The target is the bacterial phosphocarrier protein HPr: MEIKISVSQKLKILIYPGLHARPGSEFVKYCQQFDSDVEIKVGDKTANGKSLLSLFKIEPKQFSIIDLHITGSDEEELMENLINWKTEAYSSKDDFDNENIEEEELQVFETVDDE

The starting binder is an antibody Fv: VH: DVQLQESGPSLVKPSQTLSLTCSVTGDSVSSSSWSWIRKFPGNRLEYMGYVKSDGELYYNPSLKSRISITRDTSKNQYYLDLNSVTTEDTATYYCANHMLRYWGQGTLVTVSA VL: DIVLTQSPATLSVTPGNSVSLSCRASQSVFNNLHWYQQKSHESPRLLIKFASKSASGIPSRFSGSGSGTDFTLSINSVETEDFGMYFCQQNKEIIFTFGGGTKLEIK

Structure prediction before any mutation:
């Protein structure tokens, strides 16, 4: 009898526009470097974190709460890398619309406590 | 606990292929990602590449034409082949998991005529 | 390739004193910078992850700071078991690179 072990975490997306466009493709490529399967849930929708098309169907926008489920031999390492992940992005739509503001290195996710 | 141990020849002649084995215990070679690293005289470390659990390979571009990483799941081993060696390939070779949390003890390979 | 430049190459210290080791990246690695210790005849040991987070079981006298291109490993009150090599390593790119190392030796 084998017990399948996985890790789960609720995460709030901090960056504009969220996990689509360039940040979304970067997320997918980052996950693809690891062995573990990645499942993202937003409400009733699910996505494969290693599939760009799958991710873009759910459109995880800024400040959305996602449920991240990772299963595999490197599940804890991947979760830790994602929780600490920074990328170049905007902090808001207003900054994105301002021609004088450039992307900056931003934390992508904030962990959300379970209640 | 995951344990890794390198084995292979300590002396290889120039132009030959350097071949090393990493024996893995405490995990399955087919279920994880595994890497090779080397440390030159003078303490410079070089990440050589890794193989994912699904067999996908990522090689350091500086070695791409000469390096091969393979696995044998029945023996729970993975291998390094480095072709056409020169004395510049003299180093201590380490096997490790992908994220470098578990390392073998290292094995010195000298390339000399 | 992302080049990591460590300084100084050698750092002599009397046990009990504190030291700082520098790692500078040729381009931003964000916080994807990790520190390893390697003592003579041993394999590298992870000390600090993501620039500033202690690895499991690492003494609190080790700490890391920085982001982007400039990183520091600090050792408060160096102990005799701390002597050896220290390497920074980046995993921002698929093929990792290491700094040239800093040798910490007894003064």
């Amino acid at each position: 009898m084998e017990i399948k072990i996985s890790v789960s975490q609720k995460l709030k997306i901090l960056i504009y526009p969220g996990l689509h466009a360039r940040p979304g493709s970067e997320f997918v490529k980052y996950c693809q470097q690891f062995d573990s399967d990645v499942e993202i849930k937003v409400g009733d929708k699910t996505a494969n974190g290693k599939s760009l098309l799958s991710l873009f169907k759910i459109e995880p926008k800024q400040f959305s709460i996602i449920d991240l489920h990772i299963t595999g031999s490197d599940e804890e390492e991947l979760m830790e890398n994602l929780i600490n992940w920074k990328t170049e992005a905007y902090s808001s739509k207003d900054d994105f619309d301002n021609e004088n503001i450039e992307e900056e290195e931003l934390q992508v996710f904030e962990t959300v406590d379970d209640e | 606990d995951v344990q890794l141990q390198e084995s292979g020849p300590s002396l290889v002649k120039p132009s030959q292929t350097l071949s090393l084995t990493c024996s893995v215990t405490g995990d399955s070679v087919s279920s994880s990602s595994w890497s090779w690293i080397r440390k030159f005289p003078g303490n410079r470390l070089e990440y050589m590449g890794y193989v994912k659990s699904d067999g996908e390979l990522y090689y350091n571009p500086s070695l791409k034409s000469r390096i091969s990483i393979t696995r044998d799941t029945s023996k729970n081993q993975y291998y390094l082949d480095l072709n056409s060696v020169t004395t510049e390939d003299t180093a201590t070779y380490y096997c490790a998991n992908h994220m470098l949390r578990y390392w073998g003890q290292g094995t010195l390979v000298t390339v000399s005529a | 390739d992302i080049v990591l430049t460590q300084s100084p190459a050698t750092l002599s210290v009397t046990p009990g004193n504190s030291v700082s080791l520098s790692c500078r990246a040729s381009q931003s690695v964000f916080n994807n910078l990790h520190w390893y210790q390697q003592k003579s005849h041993e394999s590298p040991r992870l000390l600090i992850k993501f620039a500033s987070k202690s690895a499991s079981g690492i003494p609190s006298r080790f700490s890391g700071s920085g982001s982007g291109t400039d990183f520091t490993l600090s050792i408060n009150s160096v102990e005799t078991e701390d002597f050896g090599m220290y390497f920074c390593q980046q995993n921002k790119e698929i093929i990792f690179t290491f700094g040239g190392g800093t040798k910490l030796e007894i003064k």

The heavy chain meets HPr around Q32 to D35, S73 and E77, with serines hydrogen bonding to D35. The light chain covers the helical residues E80, N81 and N84, and lays a phenylalanine across a strand patch of K86, T87, E88 and E105.

Antibody residues are always marked heavy or light, so unmarked ones are HPr's, and numbering runs sequentially along each chain. Each mutant is built on, and compared with, the best design so far, called the template. All structures and effects on binding are computed, not measured, and may be mistaken.

What happens with heavy Y50P/S53N, when the tyrosine hydrogen bonds to the backbone of Q33 and the serine to D35? Predicted affinity is far lower, and no reliable binding pose emerges. Proline cannot replace the tyrosine's bond and may distort the backbone, though either edit could be responsible.

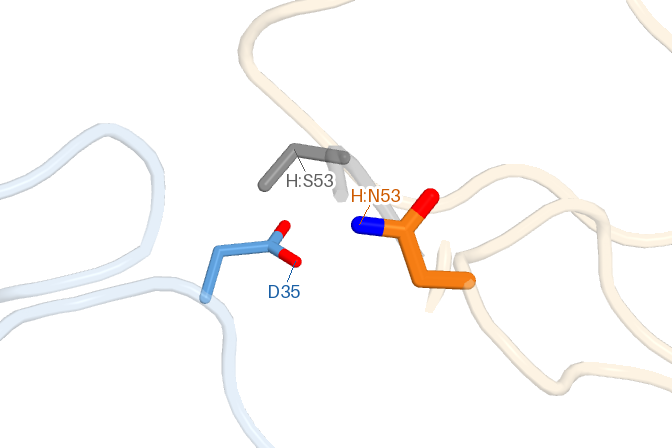
Heavy S53N near HPr D35, overlaid on the template's pose, with the old side chain gray, the new one orange and the target blue. In every panel, a dashed line is a polar contact in that particular model; the text follows the consensus of the predictions, so the two can differ.

How about heavy S33N/M99G with light S28G/N31L? Heavy S33 bonds to D35, heavy M99 rests against F34 and E77, light S28 bonds to E105, and light N31 to the backbone of N84. The mutant has much lower predicted affinity and cannot be placed with confidence. Giving up polar bonds and packing together is probably too costly.

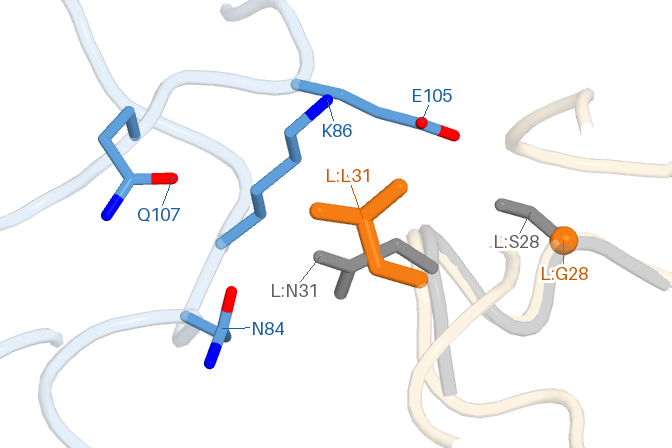
Light N31L and S28G, overlaid on the template's pose, with HPr N84, K86 and E105.

Light N31 also leans on K86, and light F50 covers E80, N81 and N84. What does light N31D/F50N do? Predicted affinity falls sharply, leaving the pose uncertain. A small amide likely cannot cover the helix as a ring does, and the added negative charge may suit this acidic target poorly.

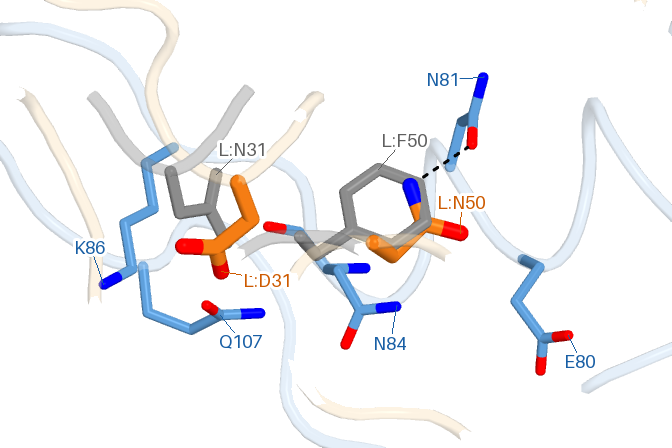
Light F50N and N31D with HPr E80, N81, N84 and K86.

What follows from heavy S31G/Y50P/M99P plus light F30N, whose original residues meet S73, Q33, the F34 and E77 pair, and the strand patch, respectively? Predicted affinity is far lower, with no dependable structure. The prolines may bend the heavy loops while the strand patch loses its aromatic cover.

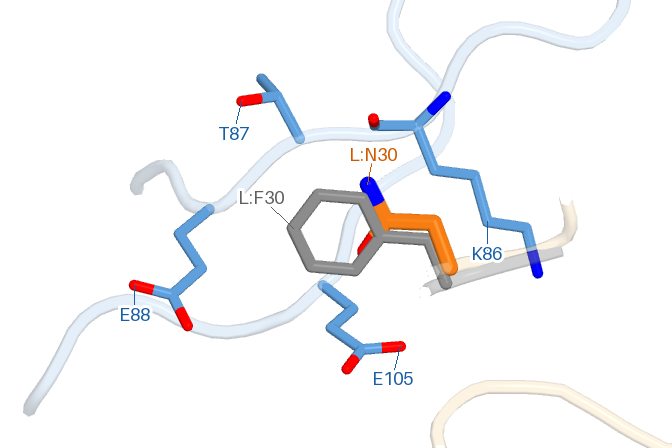
Light F30N, overlaid on the template's pose, with HPr K86, T87, E88 and E105.

Heavy S33 and S53 both hold D35, while heavy Y50 and light I94 touch Q33. How does heavy S33T/Y50F/S53W with light I94L fare? Its predicted affinity is much lower, and its placement is unresolved. Tryptophan may be too bulky beside D35, and phenylalanine lacks the hydroxyl that bonds to Q33.

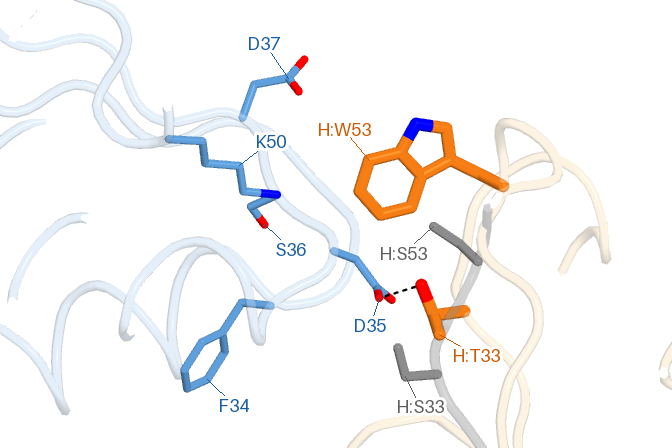
Heavy S53W and S33T with HPr F34, D35, S36 and D37.

What if heavy S32G/S53G removes the hydroxyls that bond to S73 and D35? Predicted affinity is lower. Both glycines bond to D35 through their backbones, and heavy G32 also to S73, but the side-chain bond from heavy position 53 is gone. Heavy D54 now sits near D35 too, so repulsion may add to that loss.

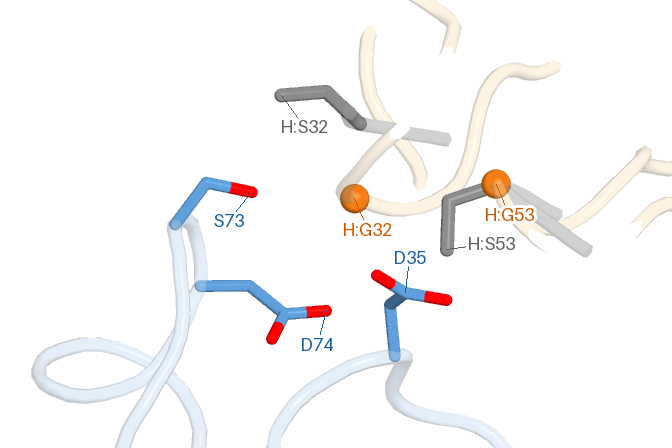
Heavy S32G and S53G with HPr D35, S73 and D74.

How does HPr respond to heavy Y50F with light F30L/F50L/I94Y, which changes the rings over its strand patch and helix, along with partners of Q33? Predicted affinity drops a long way. Light L30 misses K86 and E88, light L50 misses E80, heavy F50 lets go of Q33, and light Y94 only grazes it. New hydrogen bonds form to Q33 and E105, but others to N81 and N84 disappear. Reduced coverage by the leucines is a plausible contributor.

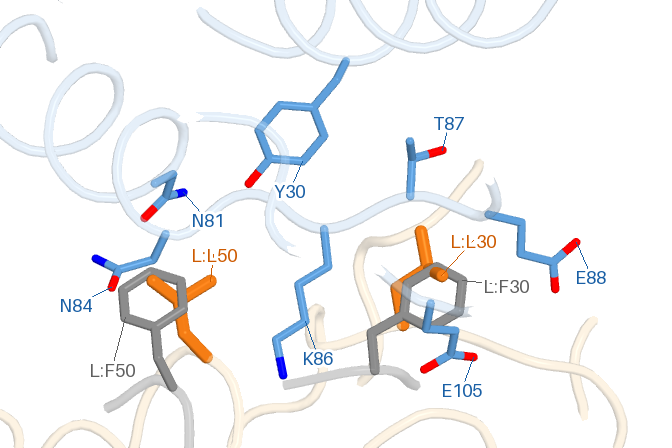
Light F30L and F50L with HPr N81, N84, K86, T87, E88 and E105.

Heavy V29 has no lasting contact, and light F30 lies on the strand patch. What comes of heavy V29D with light F30Y? Predicted affinity is higher, and this mutant becomes the template. The tyrosine covers the same patch, and the aspartate just brushes S73. Elsewhere, heavy H98 settles against F34 and heavy R101 forms a salt bridge with E80. The gain may therefore be indirect, and neither edit can claim it alone.

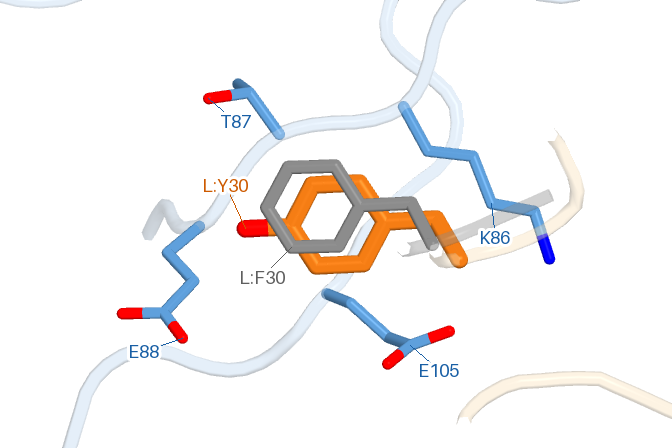
Light F30Y with HPr K86, T87, E88 and E105.

What about heavy Y58A/N97W with light Y30N/K49V? Heavy Y58 skims Q32 and Q33, heavy N97 bonds to E77, light Y30 covers the strand patch, and light K49 pairs with E80. Predicted affinity is far below the template's, without a trustworthy pose. Removing both a ring and polar partners for the acidic helix probably hurts.

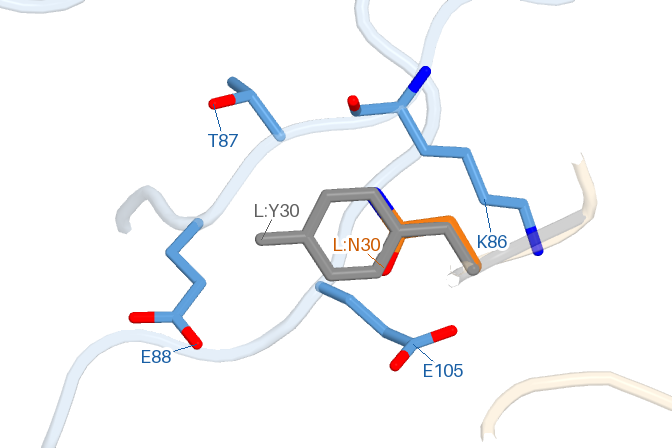
Light Y30N, overlaid on the template's pose, with HPr K86, T87, E88 and E105.

Heavy S30 makes no stable contact, heavy S32 lightly touches D35 and S73, heavy E56 grazes Q32, and light Y30 spans the strand patch. Where does heavy S30R/S32G/E56Q with light Y30F lead? To higher predicted affinity, so all of these edits enter the template. The phenylalanine and glycine keep their predecessors' contacts, while the arginine and glutamine hold nothing steadily. Contacts do not explain the gain, though a more positive binder might suit acidic HPr.

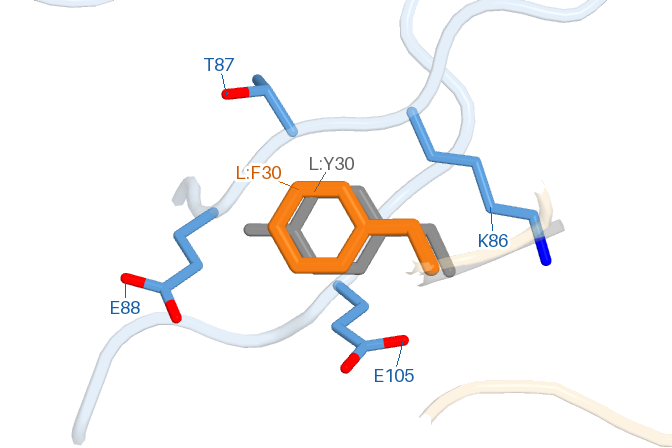
Light Y30F with HPr K86, T87, E88 and E105.

What is the effect of heavy S33G/S53D with light F30V/I94S, replacing the serines on D35, the ring on the strand patch and the isoleucine on Q33? Predicted affinity is much lower, and no convincing complex forms. The new aspartate would likely repel D35, and the smaller light side chains offer less packing surface.

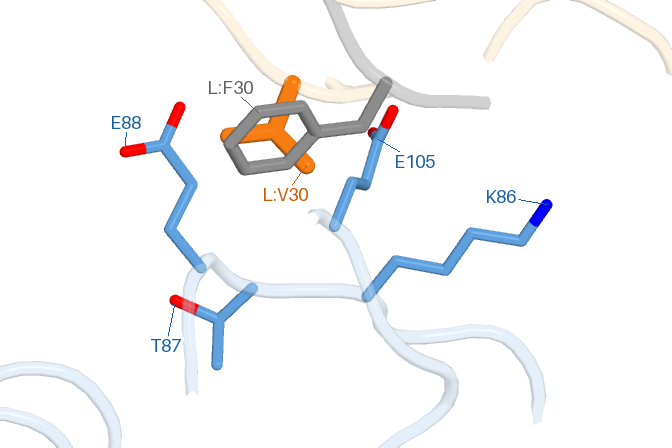
Light F30V with HPr K86, T87, E88 and E105.

Light F30 sits on the strand patch, whereas light A55 has no regular partner in HPr. What does light F30Y/A55V bring? Lower predicted affinity. The tyrosine keeps the ring's contacts and the valine gains none, but light K53 stops packing against N84. That shift may matter, although it cannot be assigned to either edit.

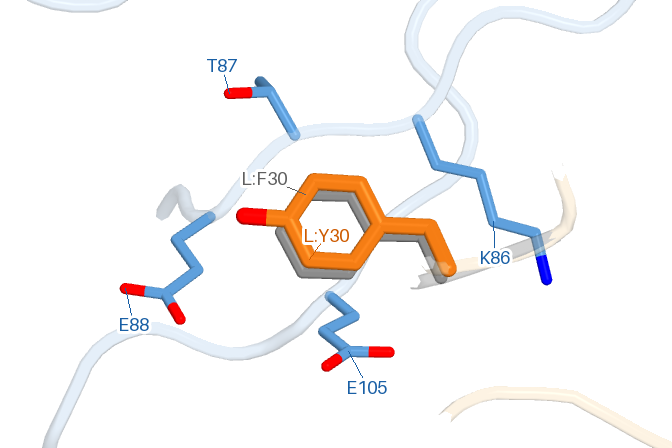
Light F30Y beside HPr K86, T87, E88 and E105.

And if light F30Y, on that same patch, comes with heavy G32H, where the glycine only brushes D35 and S73? Again predicted affinity is lower. The histidine presses against S73, while the tyrosine no longer packs against E88. Together with the earlier swaps, this suggests a preference for phenylalanine in this template, but tyrosine is never tested alone.

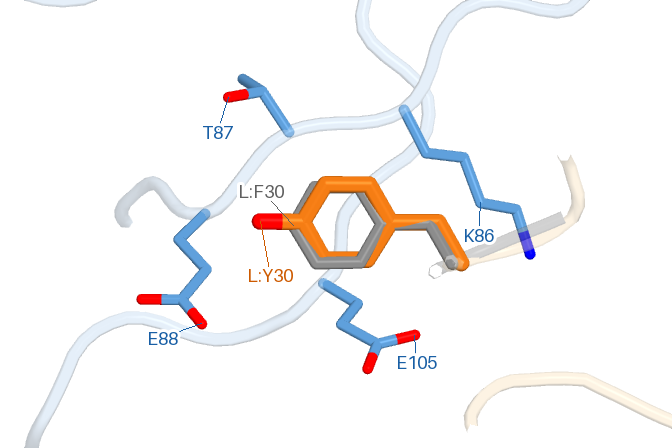
Light F30Y shown with HPr K86, T87, E88 and E105.

Heavy N97 hydrogen bonds to E77, and heavy R101 has its salt bridge to E80. How does heavy N97T/R101Q compare? Predicted affinity goes down. Both new side chains merely graze E77, and heavy H98 loses its packing against Q33. Threonine probably lacks the reach for the hydrogen bond, and neutral glutamine cannot replace the charge pairing.

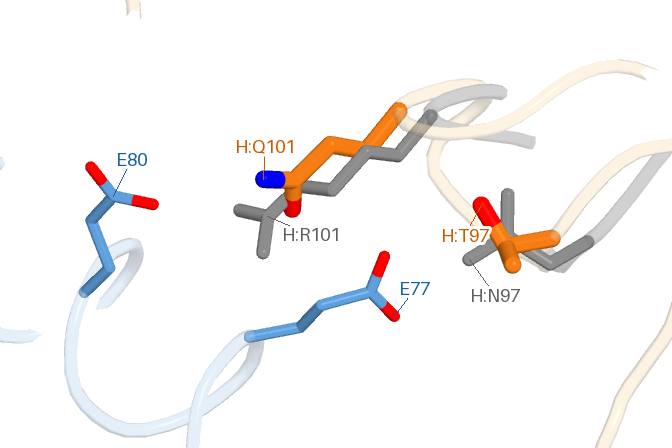
Heavy R101Q and N97T with HPr E77 and E80.

What happens when light F30L/K53Y replaces the ring on the strand patch and the lysine that bonds to N84? Predicted affinity is far lower, and the antibody adopts a different pose. Light L30 now meets F56, and light Y53 meets F96. The move suggests that one or both original residues help fix the antibody at its site.

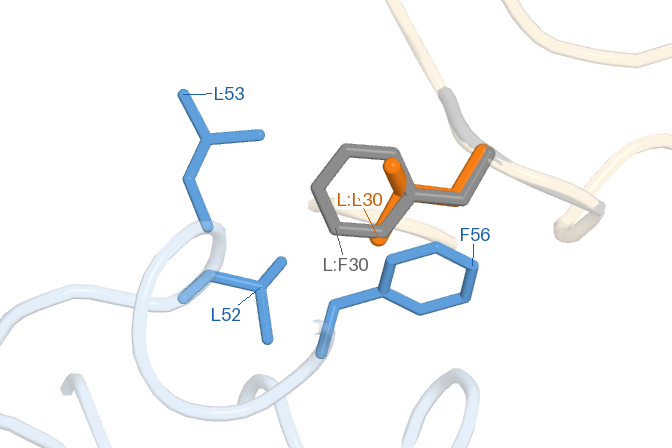
Light F30L with HPr L52, L53 and F56, with the template overlaid on the mutant's pose.

Heavy S28 has no consistent contact, while light F50 lies over E80, N81 and N84. What does heavy S28M with light F50L yield? A large fall in predicted affinity. The methionine finds no partner, and the leucine keeps N81 and N84 but loses E80. Light N32 picks up HPr Y30, yet heavy Y50 and K52 lose contacts at Q33 and F34, and heavy D29 approaches the like-charged E2. Losing the ring may let the whole interface shift.

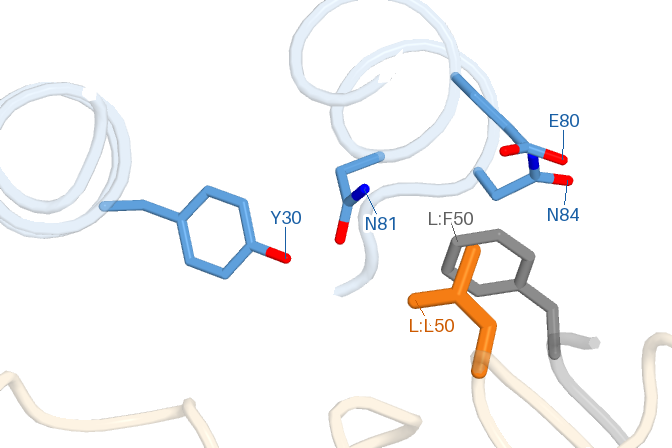
Light F50L with HPr Y30, E80, N81 and N84.

How does heavy S28R/K52A/R101H with light N31P turn out? Heavy S28 is free of steady contacts, but heavy K52 bonds to the backbones of Q32 and F34, heavy R101 pairs with E80, and light N31 bonds to the backbone of N84. Predicted affinity is much lower, and the pose is in doubt. Disrupting polar contacts on both chains is the likely cause.

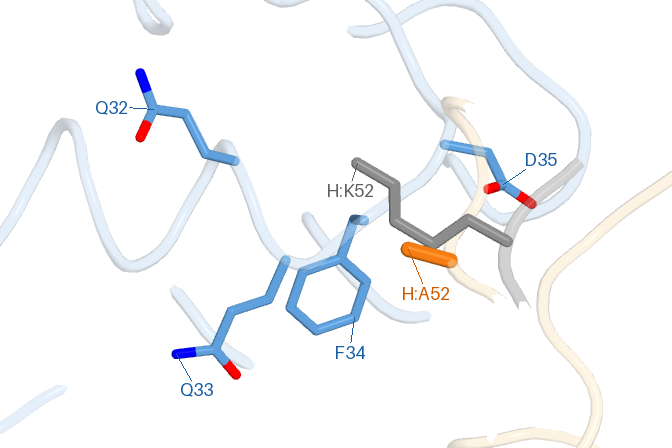
Heavy K52A, overlaid on the template's pose, with HPr Q32, Q33, F34 and D35.

What of heavy S53H/R101M with light K49R/K53G, where the serine bonds to D35, heavy R101 and light K49 pair with E80, and light K53 bonds to N84? Predicted affinity is lower. Light R49 preserves its salt bridge, but heavy M101 trades its bridge for packing against E77. Heavy H53 stays on D35 without a side-chain hydrogen bond, and light G53 releases N84. The lost polar contacts probably outweigh the new packing.

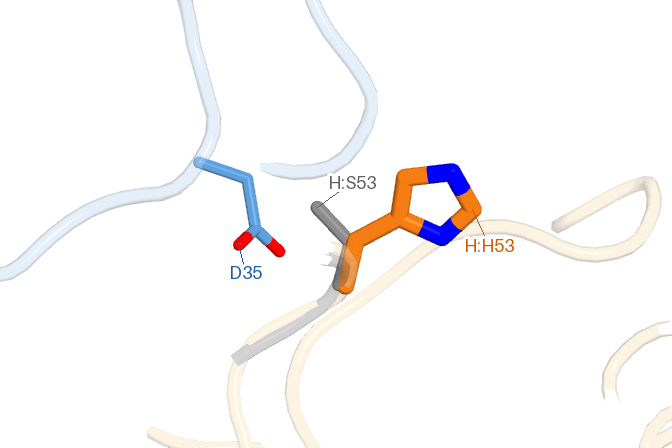
Heavy S53H with HPr D35.

The best design carries heavy V29D/S30R/S32G/E56Q, with the light chain back at its starting sequence. Its modelled interface is confident, and its predicted affinity is far higher than at the start.

Its sequence is: VH: DVQLQESGPSLVKPSQTLSLTCSVTGDSDRSGSWSWIRKFPGNRLEYMGYVKSDGQLYYNPSLKSRISITRDTSKNQYYLDLNSVTTEDTATYYCANHMLRYWGQGTLVTVSA VL: DIVLTQSPATLSVTPGNSVSLSCRASQSVFNNLHWYQQKSHESPRLLIKFASKSASGIPSRFSGSGSGTDFTLSINSVETEDFGMYFCQQNKEIIFTFGGGTKLEIK

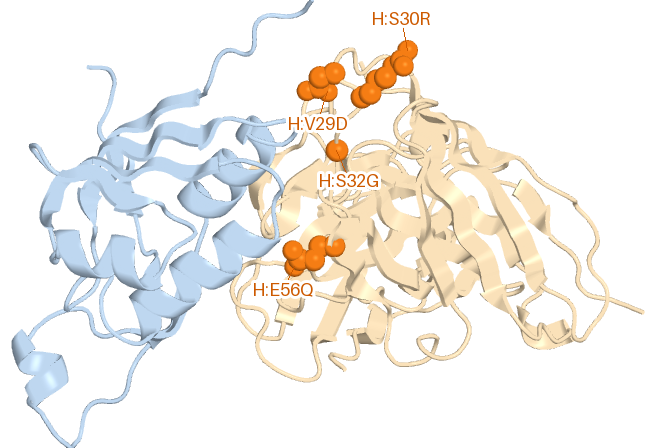
The final complex, with HPr pale blue, the antibody pale orange and side chains that differ from the start as orange spheres.

The predictions favor aromatic rings at light 30, over the strand patch, and light 50, over the helix. Phenylalanine serves at both, and tyrosine keeps much the same contacts at light 30. D35 appears to want small hydrogen bond donors, the serines at heavy 33 and 53. Nearby, heavy Y50 and K52 bond to HPr's backbone, while heavy H98, heavy M99 and light I94 pack around Q33 and F34. The acidic helix is best matched by positive or polar partners: heavy R101 and light K49 for E80, heavy N97 for E77, and light N31 and K53 for N84.

The predictions disfavor mutants that shrink those rings, replace the serines on D35, remove the positive charges facing E80 or put proline at contact positions. Because the edits come in groups, each preference is an inference. The changes that last lie at the heavy chain's edge of the interface, so the favored approach is to keep the central contacts and vary the rim.